# Fitting an antibody to a PIN domain protein

How does an antibody grip a surface where carboxylates lie among tyrosine rings and exposed backbone? Charged groups give up water reluctantly, while rings offer both a face for packing and a hydroxyl for hydrogen bonding. This is the problem posed by our target, a putative nucleic acid-binding protein with a PIN domain from unclassified Bacteroidales.

Target sequence: MARYLLDTNIVLAYQFRPDTLDKNTAELLYDYDNQLYVSTVSIQELIHLHKREKIETDWKKPEDILPAIDATFEILPVKKEHLMTYSKLSAAKSHNDPNDHLIISQAITERITLVSMDREFRHYTKQKLSFIFSS

Starting antibody Fv: VH: QVQLVQSGAEVKKPGSSVKVSCKASGYDDDVAVDSWVRQAPGQGLEWMGRIFPEDGRTNYAQKFQGRVTITADKSTSTAYMELSSLRSEDTAVYYCARRLLKKEKKTKEFYWGQGTTVTVSS VL: QSVLTQPPSASGTPGQRVTISCSGSSSPYIFGRFNWYQQLPGTAPKLLIYDDNKRPRGVPDRFSGSKSGTSASLAISGLQSEDEADYYCAAPTRVGKQLVFGGGIKLTVL

In silico complex, binder last:
Amino acid sequence: MARYLLDTNIVLAYQFRPDTLDKNTAELLYDYDNQLYVSTVSIQELIHLHKREKIETDWKKPEDILPAIDATFEILPVKKEHLMTYSKLSAAKSHNDPNDHLIISQAITERITLVSMDREFRHYTKQKLSFIFSS
Amino acid sequence: QVQLVQSGAEVKKPGSSVKVSCKASGYDDDVAVDSWVRQAPGQGLEWMGRIFPEDGRTNYAQKFQGRVTITADKSTSTAYMELSSLRSEDTAVYYCARRLLKKEKKTKEFYWGQGTTVTVSS
Amino acid sequence: QSVLTQPPSASGTPGQRVTISCSGSSSPYIFGRFNWYQQLPGTAPKLLIYDDNKRPRGVPDRFSGSKSGTSASLAISGLQSEDEADYYCAAPTRVGKQLVFGGGIKLTVL
């Protein structure tokens, strides 16, 4: 059994486009014995994108998102320990998204493996991030 | 080899609670998920819930939400299932099941307890 | 209400091949991998197939599993009298962090 923290794009693929997940990612995510976490930062992003009609989903209203995520995933709230890690995190060159930095900091603090389609996260493995890139 | 030994049979009155234990032996430090399944007389298997002992997170079947509590004591390798507000329909054999992930082999081992009969009668 | 439907019974003769079905409903939809369990009379269930088609140690290769969409099949070749048992499929659902069992099927060997 392993624990994985999923970014926004992995959540959308898992929920609505499972055929787009690469084989290795699908094997991790379809294993019922693994724990799948979604950050409250990612939930906020999903709500924001839904309000702006930037994502294709079966969710009819933005307020449907949190209950749907909670039904499928474990929610990982931001805690003060995550913020302490965030304050110490050295940002990689050209990686400026503070939401990504916070999610990275949560993964480091909790010792959870981050799964993402964004290859910029590989730059944080020197700072103790466990990371799986999903192509 | 892992062996799961459950606590003994219980007879309970309606409205009371029962707590069934499940002690694992014969393994050390493998990652585990503890699940609880029951089977009423002449009926099929019914999933009740699971616990991840490493961090204590649980998931419960909707039917049992609010009546079931699953806990684990990692130091004694023992899991517990408590069912409250018992009714005659809760008469069943209660099983624990444990799933282990072996490290680099990426294999799963799956073990069941012997079952605990709980009878609820007035 | 069962989201995994199995016929209540099946039968076969020794030496034959039998296929046991497990049909997933479209709502809530099944999402993930199927396990199969064998339950001999008066005993705890035993894992027979995991992750759709994998056999744990000690399970003979005459047992095989397959999956198609939200449905699964267990095939037993070279049927033997000791295969007379109840068989259950199980799989996770996409919502509710739930595992569900099929209703079970009693296999009789004639």
């Amino acid at each position: 059994m392993a624990r994985y923290l999923l970014d926004t794009n992995i959540v959308l693929a898992y929920q609505f486009r499972p055929d787009t997940l690469d084989k290795n990612t699908a094997e991790l995510l379809y294993d019922y014995d693994n724990q799948l976490y979604v950050s409250t930062v990612s939930i906020q992003e999903l709500i924001h994108l839904h309000k702006r009609e930037k994502i294709e989903t079966d969710w009819k209203k933005p307020e449907d998102i949190l209950p749907a995520i909670d039904a499928t995933f474990e929610i990982l709230p931001v805690k003060k320990e995550h913020l302490m890690t965030y304050s110490k995190l050295s940002a990689a060159k050209s990686h400026n998204d503070p939401n990504d930095h916070l999610i990275i900091s949560q993964a480091i603090t909790e010792r959870i493996t981050l799964v993402s389609m964004d290859r910029e996260f590989r730059h944080y493995t020197k700072q103790k991030l466990s990371f799986i890139f999903s192509s | 080899q892992v062996q799961l030994v459950q606590s003994g049979a219980e007879v309970k009155k309606p409205g009371s609670s029962v707590k069934v234990s499940c002690k694992a032996s014969g393994y050390d430090d493998d990652v585990a998920v503890d699940s609880w399944v029951r089977q009423a007389p002449g009926q099929g298997l019914e999933w009740m819930g699971r616990i991840f002992p490493e961090d204590g997170r649980t998931n419960y079947a909707q039917k049992f939400q609010g009546r079931v509590t699953i806990t684990a004591d990692k130091s004694t390798s023992t899991a517990y299932m408590e069912l409250s507000s018992l009714r005659s329909e809760d008469t069943a054999v209660y099983y624990c099941a444990r799933r282990l992930l072996k490290k680099e082999k990426k294999t799963k081992e799956f073990y069941w307890g012997q079952g605990t009969t709980v009878t609820v009668s007035s | 209400q069962s989201v995994l439907t199995q016929p209540p019974s099946a039968s076969g003769t020794p030496g034959q091949r039998v296929t046991i079905s497990c049909s997933g409903s479209s709502s809530p939809y099944i999402f993930g991998r199927f396990n199969w369990y064998q339950q001999l009379p008066g005993t705890a269930p035993k894992l027979l197939i995991y992750d759709d088609n994998k056999r744990p140690r000690g399970v003979p290769d005459r047992f095989s599993g397959s999956k198609s969409g939200t449905s699964a099949s267990l095939a037993i070749s070279g049927l033997q009298s000791e295969d007379e048992a109840d068989y259950y499929c199980a799989a996770p659902t996409r919502v509710g962090k739930q595992l569900v069992f099929g209703g079970g099927i009693k296999l009789t060997v004639l």

All structures and binding outcomes here are computed predictions, not laboratory measurements. Numbering runs sequentially along each chain. Antibody residues are marked heavy or light, and unmarked residues are the target's. Each round mutates the baseline, the best design so far.

## Round 1

What does light R33K/G96H do? It scores about level with the baseline and is set aside. Light Lys33 forms a salt bridge with Glu27, while light His96 hydrogen-bonds to Tyr14 and the Asn34 backbone. Backbone bonds to Ala71 and Thr72 disappear, so gains and losses may cancel.

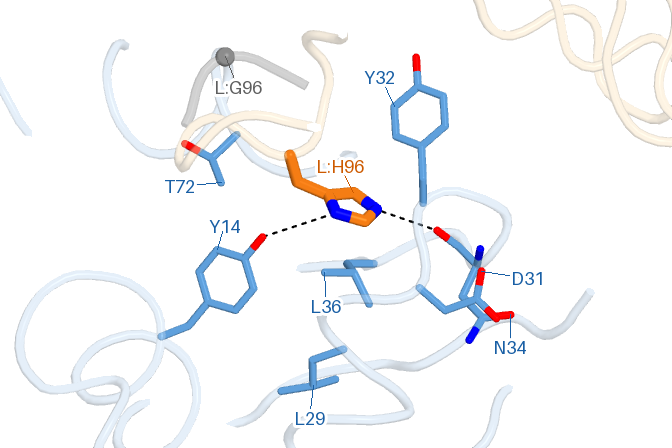
Light G96H near Tyr14, Asn34 and Thr72, with the old binder laid onto the new pose, the old side chain gray, the new orange and the target blue. These views use one predicted model apiece and draw its polar contacts as dashes; only those that persist from model to model count as bonds in the text.

## Round 2

How about heavy V31R/F52H with light V95T? This is a far poorer predicted binder, and the baseline stays. Heavy Phe52 originally rests against Met1 and Gln35, whereas both valines make little contact. Losing that packing may matter, but the variant cannot be placed reliably and no single mutation can be blamed.

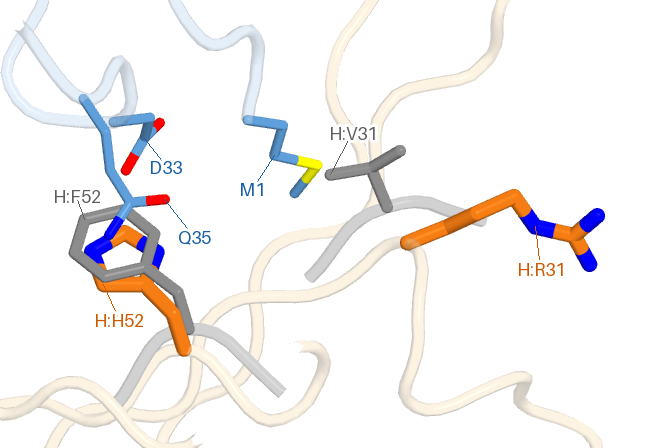
Heavy V31R/F52H with Met1, Asp33 and Gln35.

## Round 3

Does light R94K make a difference? The modelled interaction is essentially unchanged, so arginine stays. Lysine keeps the backbone bond to Thr72 and adds hydrogen bonds to the backbone of Tyr14 and Gln15. Extra contacts need not bring a net gain.

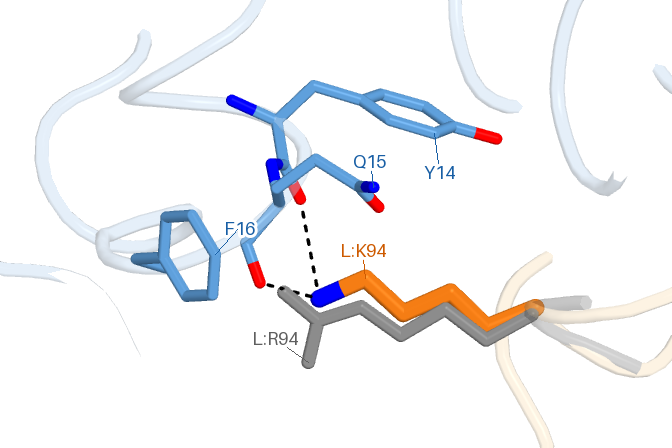
Light R94K beside Tyr14, Gln15 and Phe16.

## Round 4

What follows from heavy K108L? The modelled interaction gets weaker, and the mutation is dropped. Lysine forms salt bridges with Asp31 and Asp33, while leucine only grazes Asp33. Heavy Arg50 also loses its bond to the Tyr32 backbone. These neighbouring carboxylates apparently prefer a positive partner.

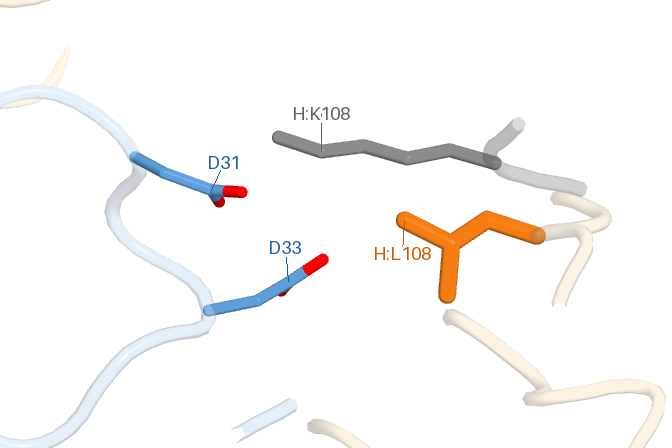
Heavy K108L beside Asp31 and Asp33.

## Round 5

And heavy K108M with light K97Y/L99I? The variant scores far below the baseline and is discarded, with no dependable structure to inspect. It removes heavy Lys108, which pairs with Asp31 and Asp33, and light Lys97, which pairs with Glu74. Lost charge is a plausible cause, though light Leu99, lying against Tyr32, changes too.

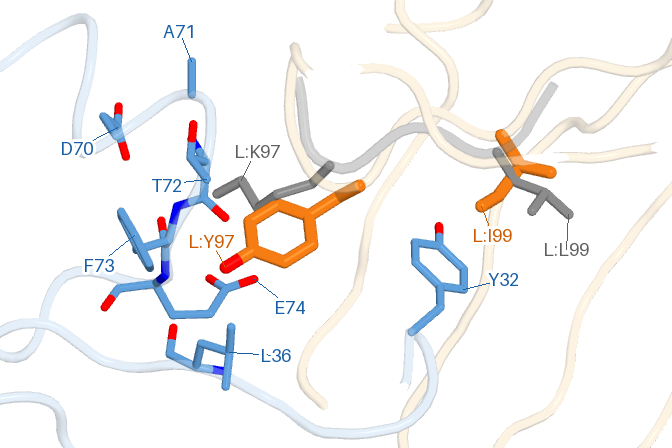
Light K97Y/L99I laid onto the earlier design's pose, near Tyr32, Thr72 and Glu74.

## Round 6

Where does heavy A32S with light F31R lead? It scores above the baseline and replaces it. Light Phe31 has no lasting contact, but arginine hydrogen-bonds to the Tyr14 backbone and lies against Tyr14, Pro18 and Tyr30. Heavy position 32 only brushes Met1 either way. The arginine looks the likelier contributor, although it is not tested alone.

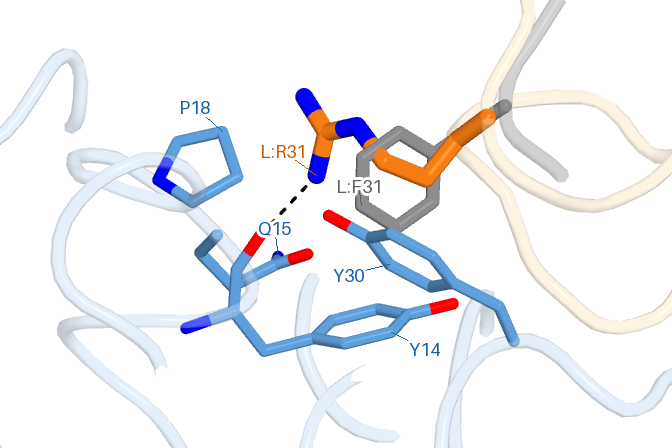
Light F31R among Tyr14, Pro18 and Tyr30.

## Round 7

What happens with heavy V33S? The modelled interaction gets stronger, and serine is carried forward. Valine touches Met1 and Asp33, whereas serine makes no steady contact. Nearby, heavy Arg99 settles against Tyr32 and heavy Lys108 against Asp33. Perhaps a smaller, polar residue accommodates these charged neighbours, but its own contacts do not explain the gain.

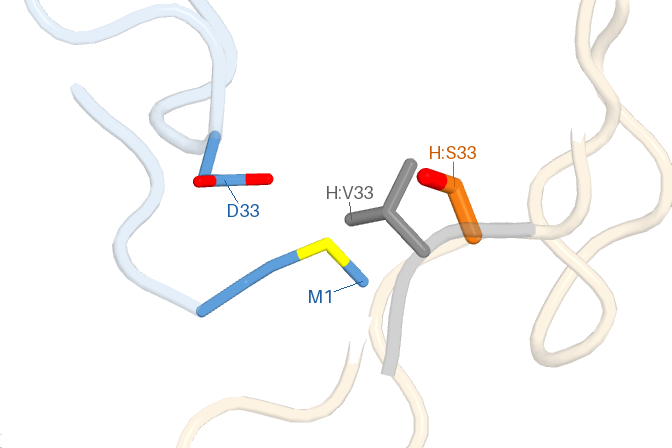
Heavy V33S with Met1 and Asp33.

## Round 8

How does heavy E54S with light P28D/R94A fare? It is a better predicted binder and becomes the baseline. Light position 94 trades a hydrogen bond to the Gln15 backbone for one from its own backbone to Tyr14. The other two positions hardly meet the target. Elsewhere, heavy Asp55 gains hydrogen bonds to Gln35 and Tyr37, and heavy Trp47 to Tyr32, so the benefit may be indirect.

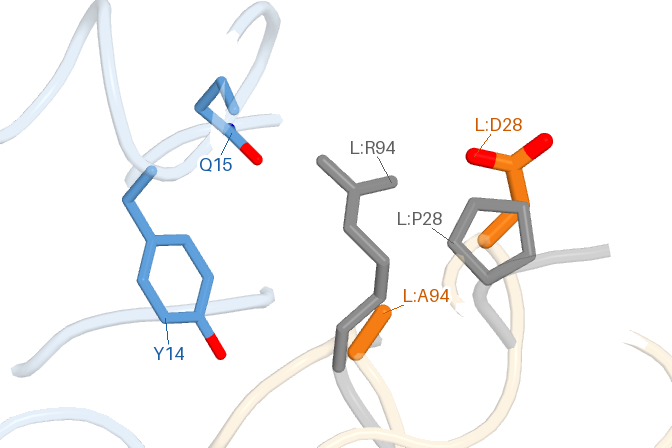
Light P28D/R94A with Tyr14 and Gln15.

## Round 9

What does reversing a charge with light K97E do? The modelled interaction gets much weaker, so lysine remains. It donates hydrogen bonds to the backbone of Asp70 and Phe73, which glutamate's side chain cannot do. Repulsion from nearby acids is also plausible, although the variant's placement is too uncertain to show it.

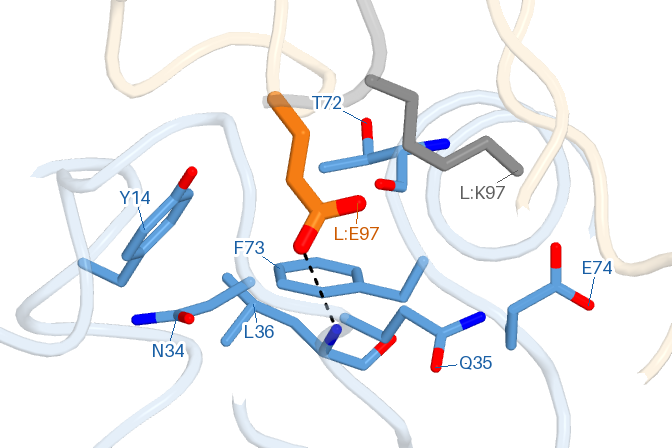
Light K97E with Thr72, Phe73 and Glu74.

## Round 10

What of heavy V31D/R57G with light R33L? It scores below the baseline and is not kept. Heavy Arg57 gives up its salt bridge to Glu74 and its packing against Tyr37, and light Arg33 its bridge to Asp31. Heavy Asp31 merely skims Met1. Either lost arginine could account for the decline.

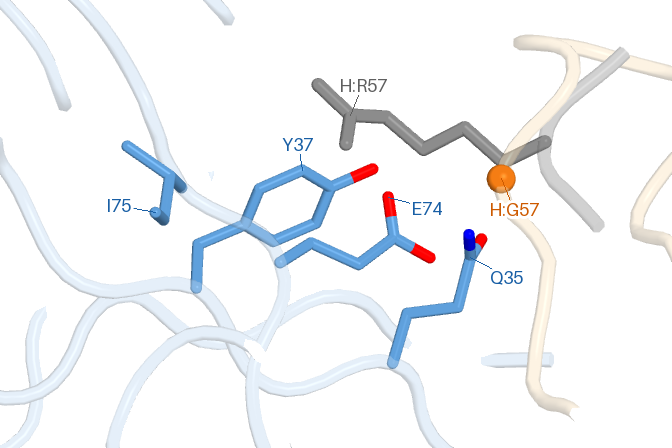
Heavy R57G near Tyr37, Glu74 and Ile75.

## Round 11

How does heavy D55E/R99I with light L99I compare? It is a far poorer predicted binder, and the baseline holds. Heavy Glu55 keeps the Tyr37 bond and exchanges Gln35 for a salt bridge with Arg3, while light Ile99 still meets Tyr32. Heavy Ile99 loses both the Asp33 salt bridge and the Tyr32 packing, making it the leading suspect, though an unproven one.

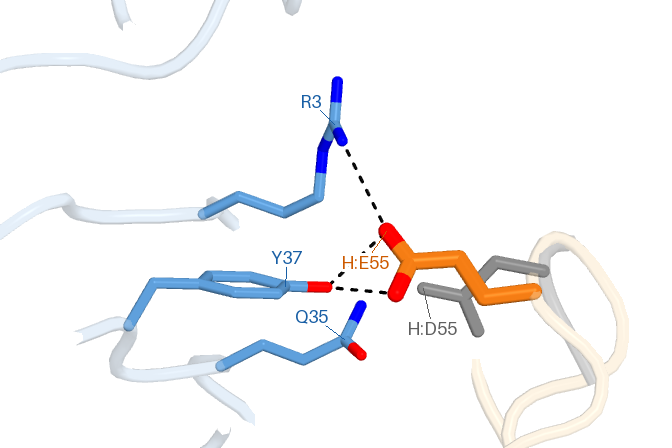
Heavy D55E beside Arg3, Gln35 and Tyr37.

## Round 12

What comes of heavy L101V with light R31Y/K97R? The modelled interaction gets stronger, and all three mutations enter the baseline. Where light Lys97 bonds to the backbone of Asp70 and Phe73, arginine reaches Tyr14 and the backbone of Leu29, Asp31 and Asn34. Its broad guanidinium group may suit this cluster of acceptors.

Light Tyr31 retains packing against Pro18 and Tyr30 but loses the Tyr14 backbone bond, and heavy Val101 still touches Met1 and Asp33. Heavy Ser32 gains a hydrogen bond to Asp33. The credit belongs to the set.

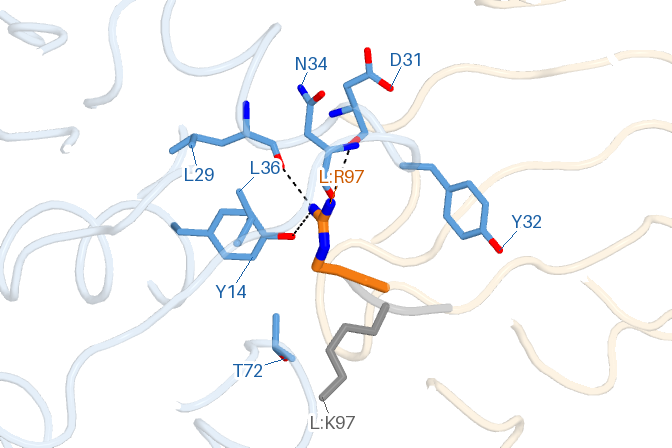
Light K97R among Tyr14, Leu29, Asp31 and Asn34.

## Round 13

Does light I30V/G32R/P92A shift the balance? It scores below the baseline and is left behind. Light Val30 and light Arg32 find no stable partner, and light Ala92 contacts Tyr32 as proline does. Heavy-chain contacts with Asp33, Gln35 and Ile75 slip, but the mutated positions offer no clear explanation.

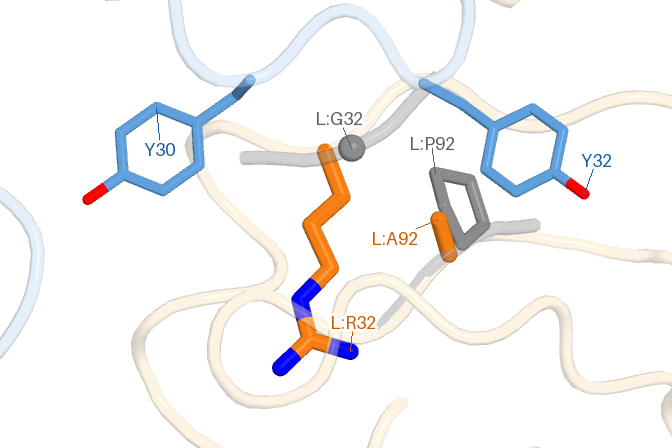
Light G32R/P92A with Tyr30 and Tyr32.

## Round 14

What about heavy V31D/K103E with light R33L? The result is a poorer predicted binder, so the baseline stands. Both new acids hydrogen-bond to the Met1 backbone, but light Leu33 loses the salt bridge to the target's Asp31. Bonds from heavy Ser32 to Asp33 and heavy Trp47 to Tyr32 also vanish. The gains at Met1 seem insufficient to compensate.

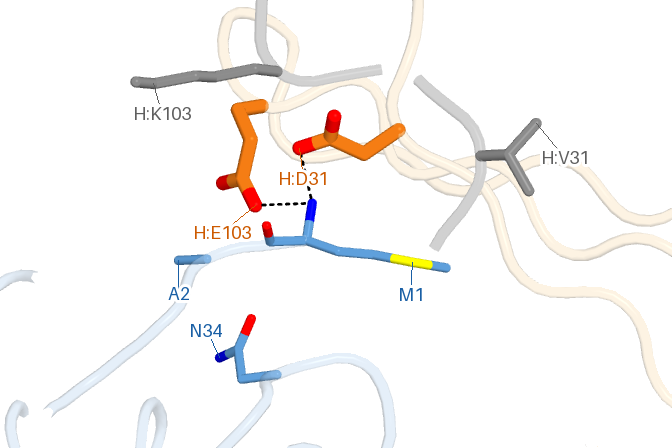
Heavy V31D/K103E near Met1, Ala2 and Asn34.

## Round 15

And heavy G56D with light R33L? The modelled interaction gets weaker, and neither mutation is retained. Heavy position 56 makes no steady contact before or after, while light Leu33 again forfeits the Asp31 salt bridge. Every variant with this leucine declines, whereas the lysine variant holds level. That suggests positive charge matters here, though the position is never mutated alone.

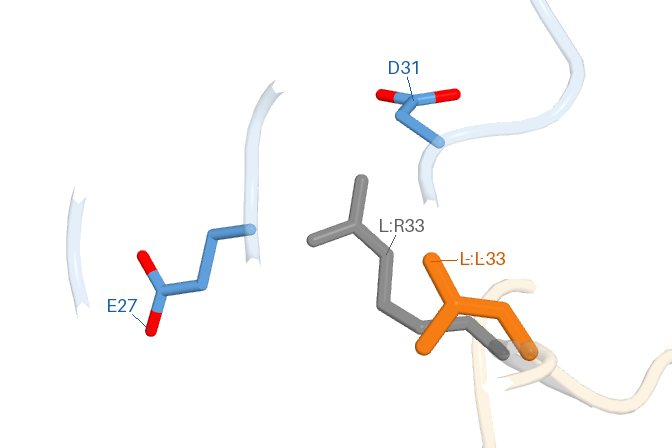
Light R33L beside Glu27 and Asp31.

## What does this target want?

The best design is the baseline from round 12, a far better predicted binder than the start, with a confidently modelled interface. It carries heavy A32S/V33S/E54S/L101V and light P28D/F31Y/R94A/K97R.

Final sequence: VH: QVQLVQSGAEVKKPGSSVKVSCKASGYDDDVSSDSWVRQAPGQGLEWMGRIFPSDGRTNYAQKFQGRVTITADKSTSTAYMELSSLRSEDTAVYYCARRLVKKEKKTKEFYWGQGTTVTVSS VL: QSVLTQPPSASGTPGQRVTISCSGSSSDYIYGRFNWYQQLPGTAPKLLIYDDNKRPRGVPDRFSGSKSGTSASLAISGLQSEDEADYYCAAPTAVGRQLVFGGGIKLTVL

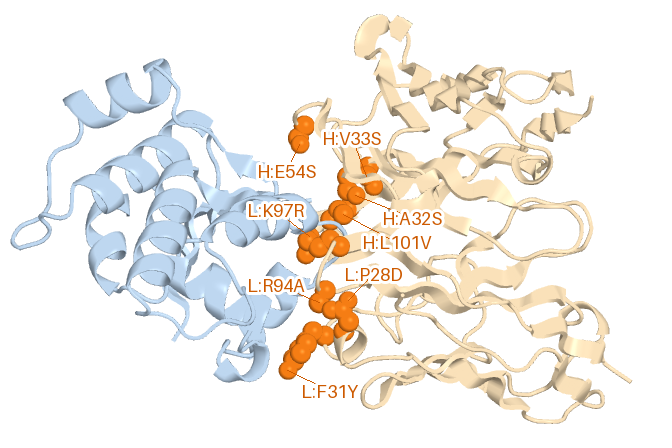
The whole final complex, with the target pale blue, the binder pale orange and side chains that differ from the start as orange spheres.

The predictions favor positive partners for the target's acids: heavy Lys108, heavy Arg99 and light Arg33 around Asp31 and Asp33, and heavy Arg57 at Glu74. Of these, only heavy Lys108 is tested alone. At light position 97 they favor a long, positive hydrogen-bond donor that can reach exposed backbone.

Around these charges, the preferred model surrounds Tyr32 with heavy Trp47, heavy Arg50, light Pro92 and light Leu99. It places a large side chain with a polar tip at light position 31, against Pro18 and Tyr30, and an acceptor, heavy Asp55, beside Gln35 and Tyr37. At heavy position 33, serine is favored over valine.

What should be avoided? The predictions argue against replacing the salt-bridging residues with hydrophobic ones, putting an acid at light position 97, or giving up contacts with the loop from Asp31 to Asp33 in exchange for new ones at Met1.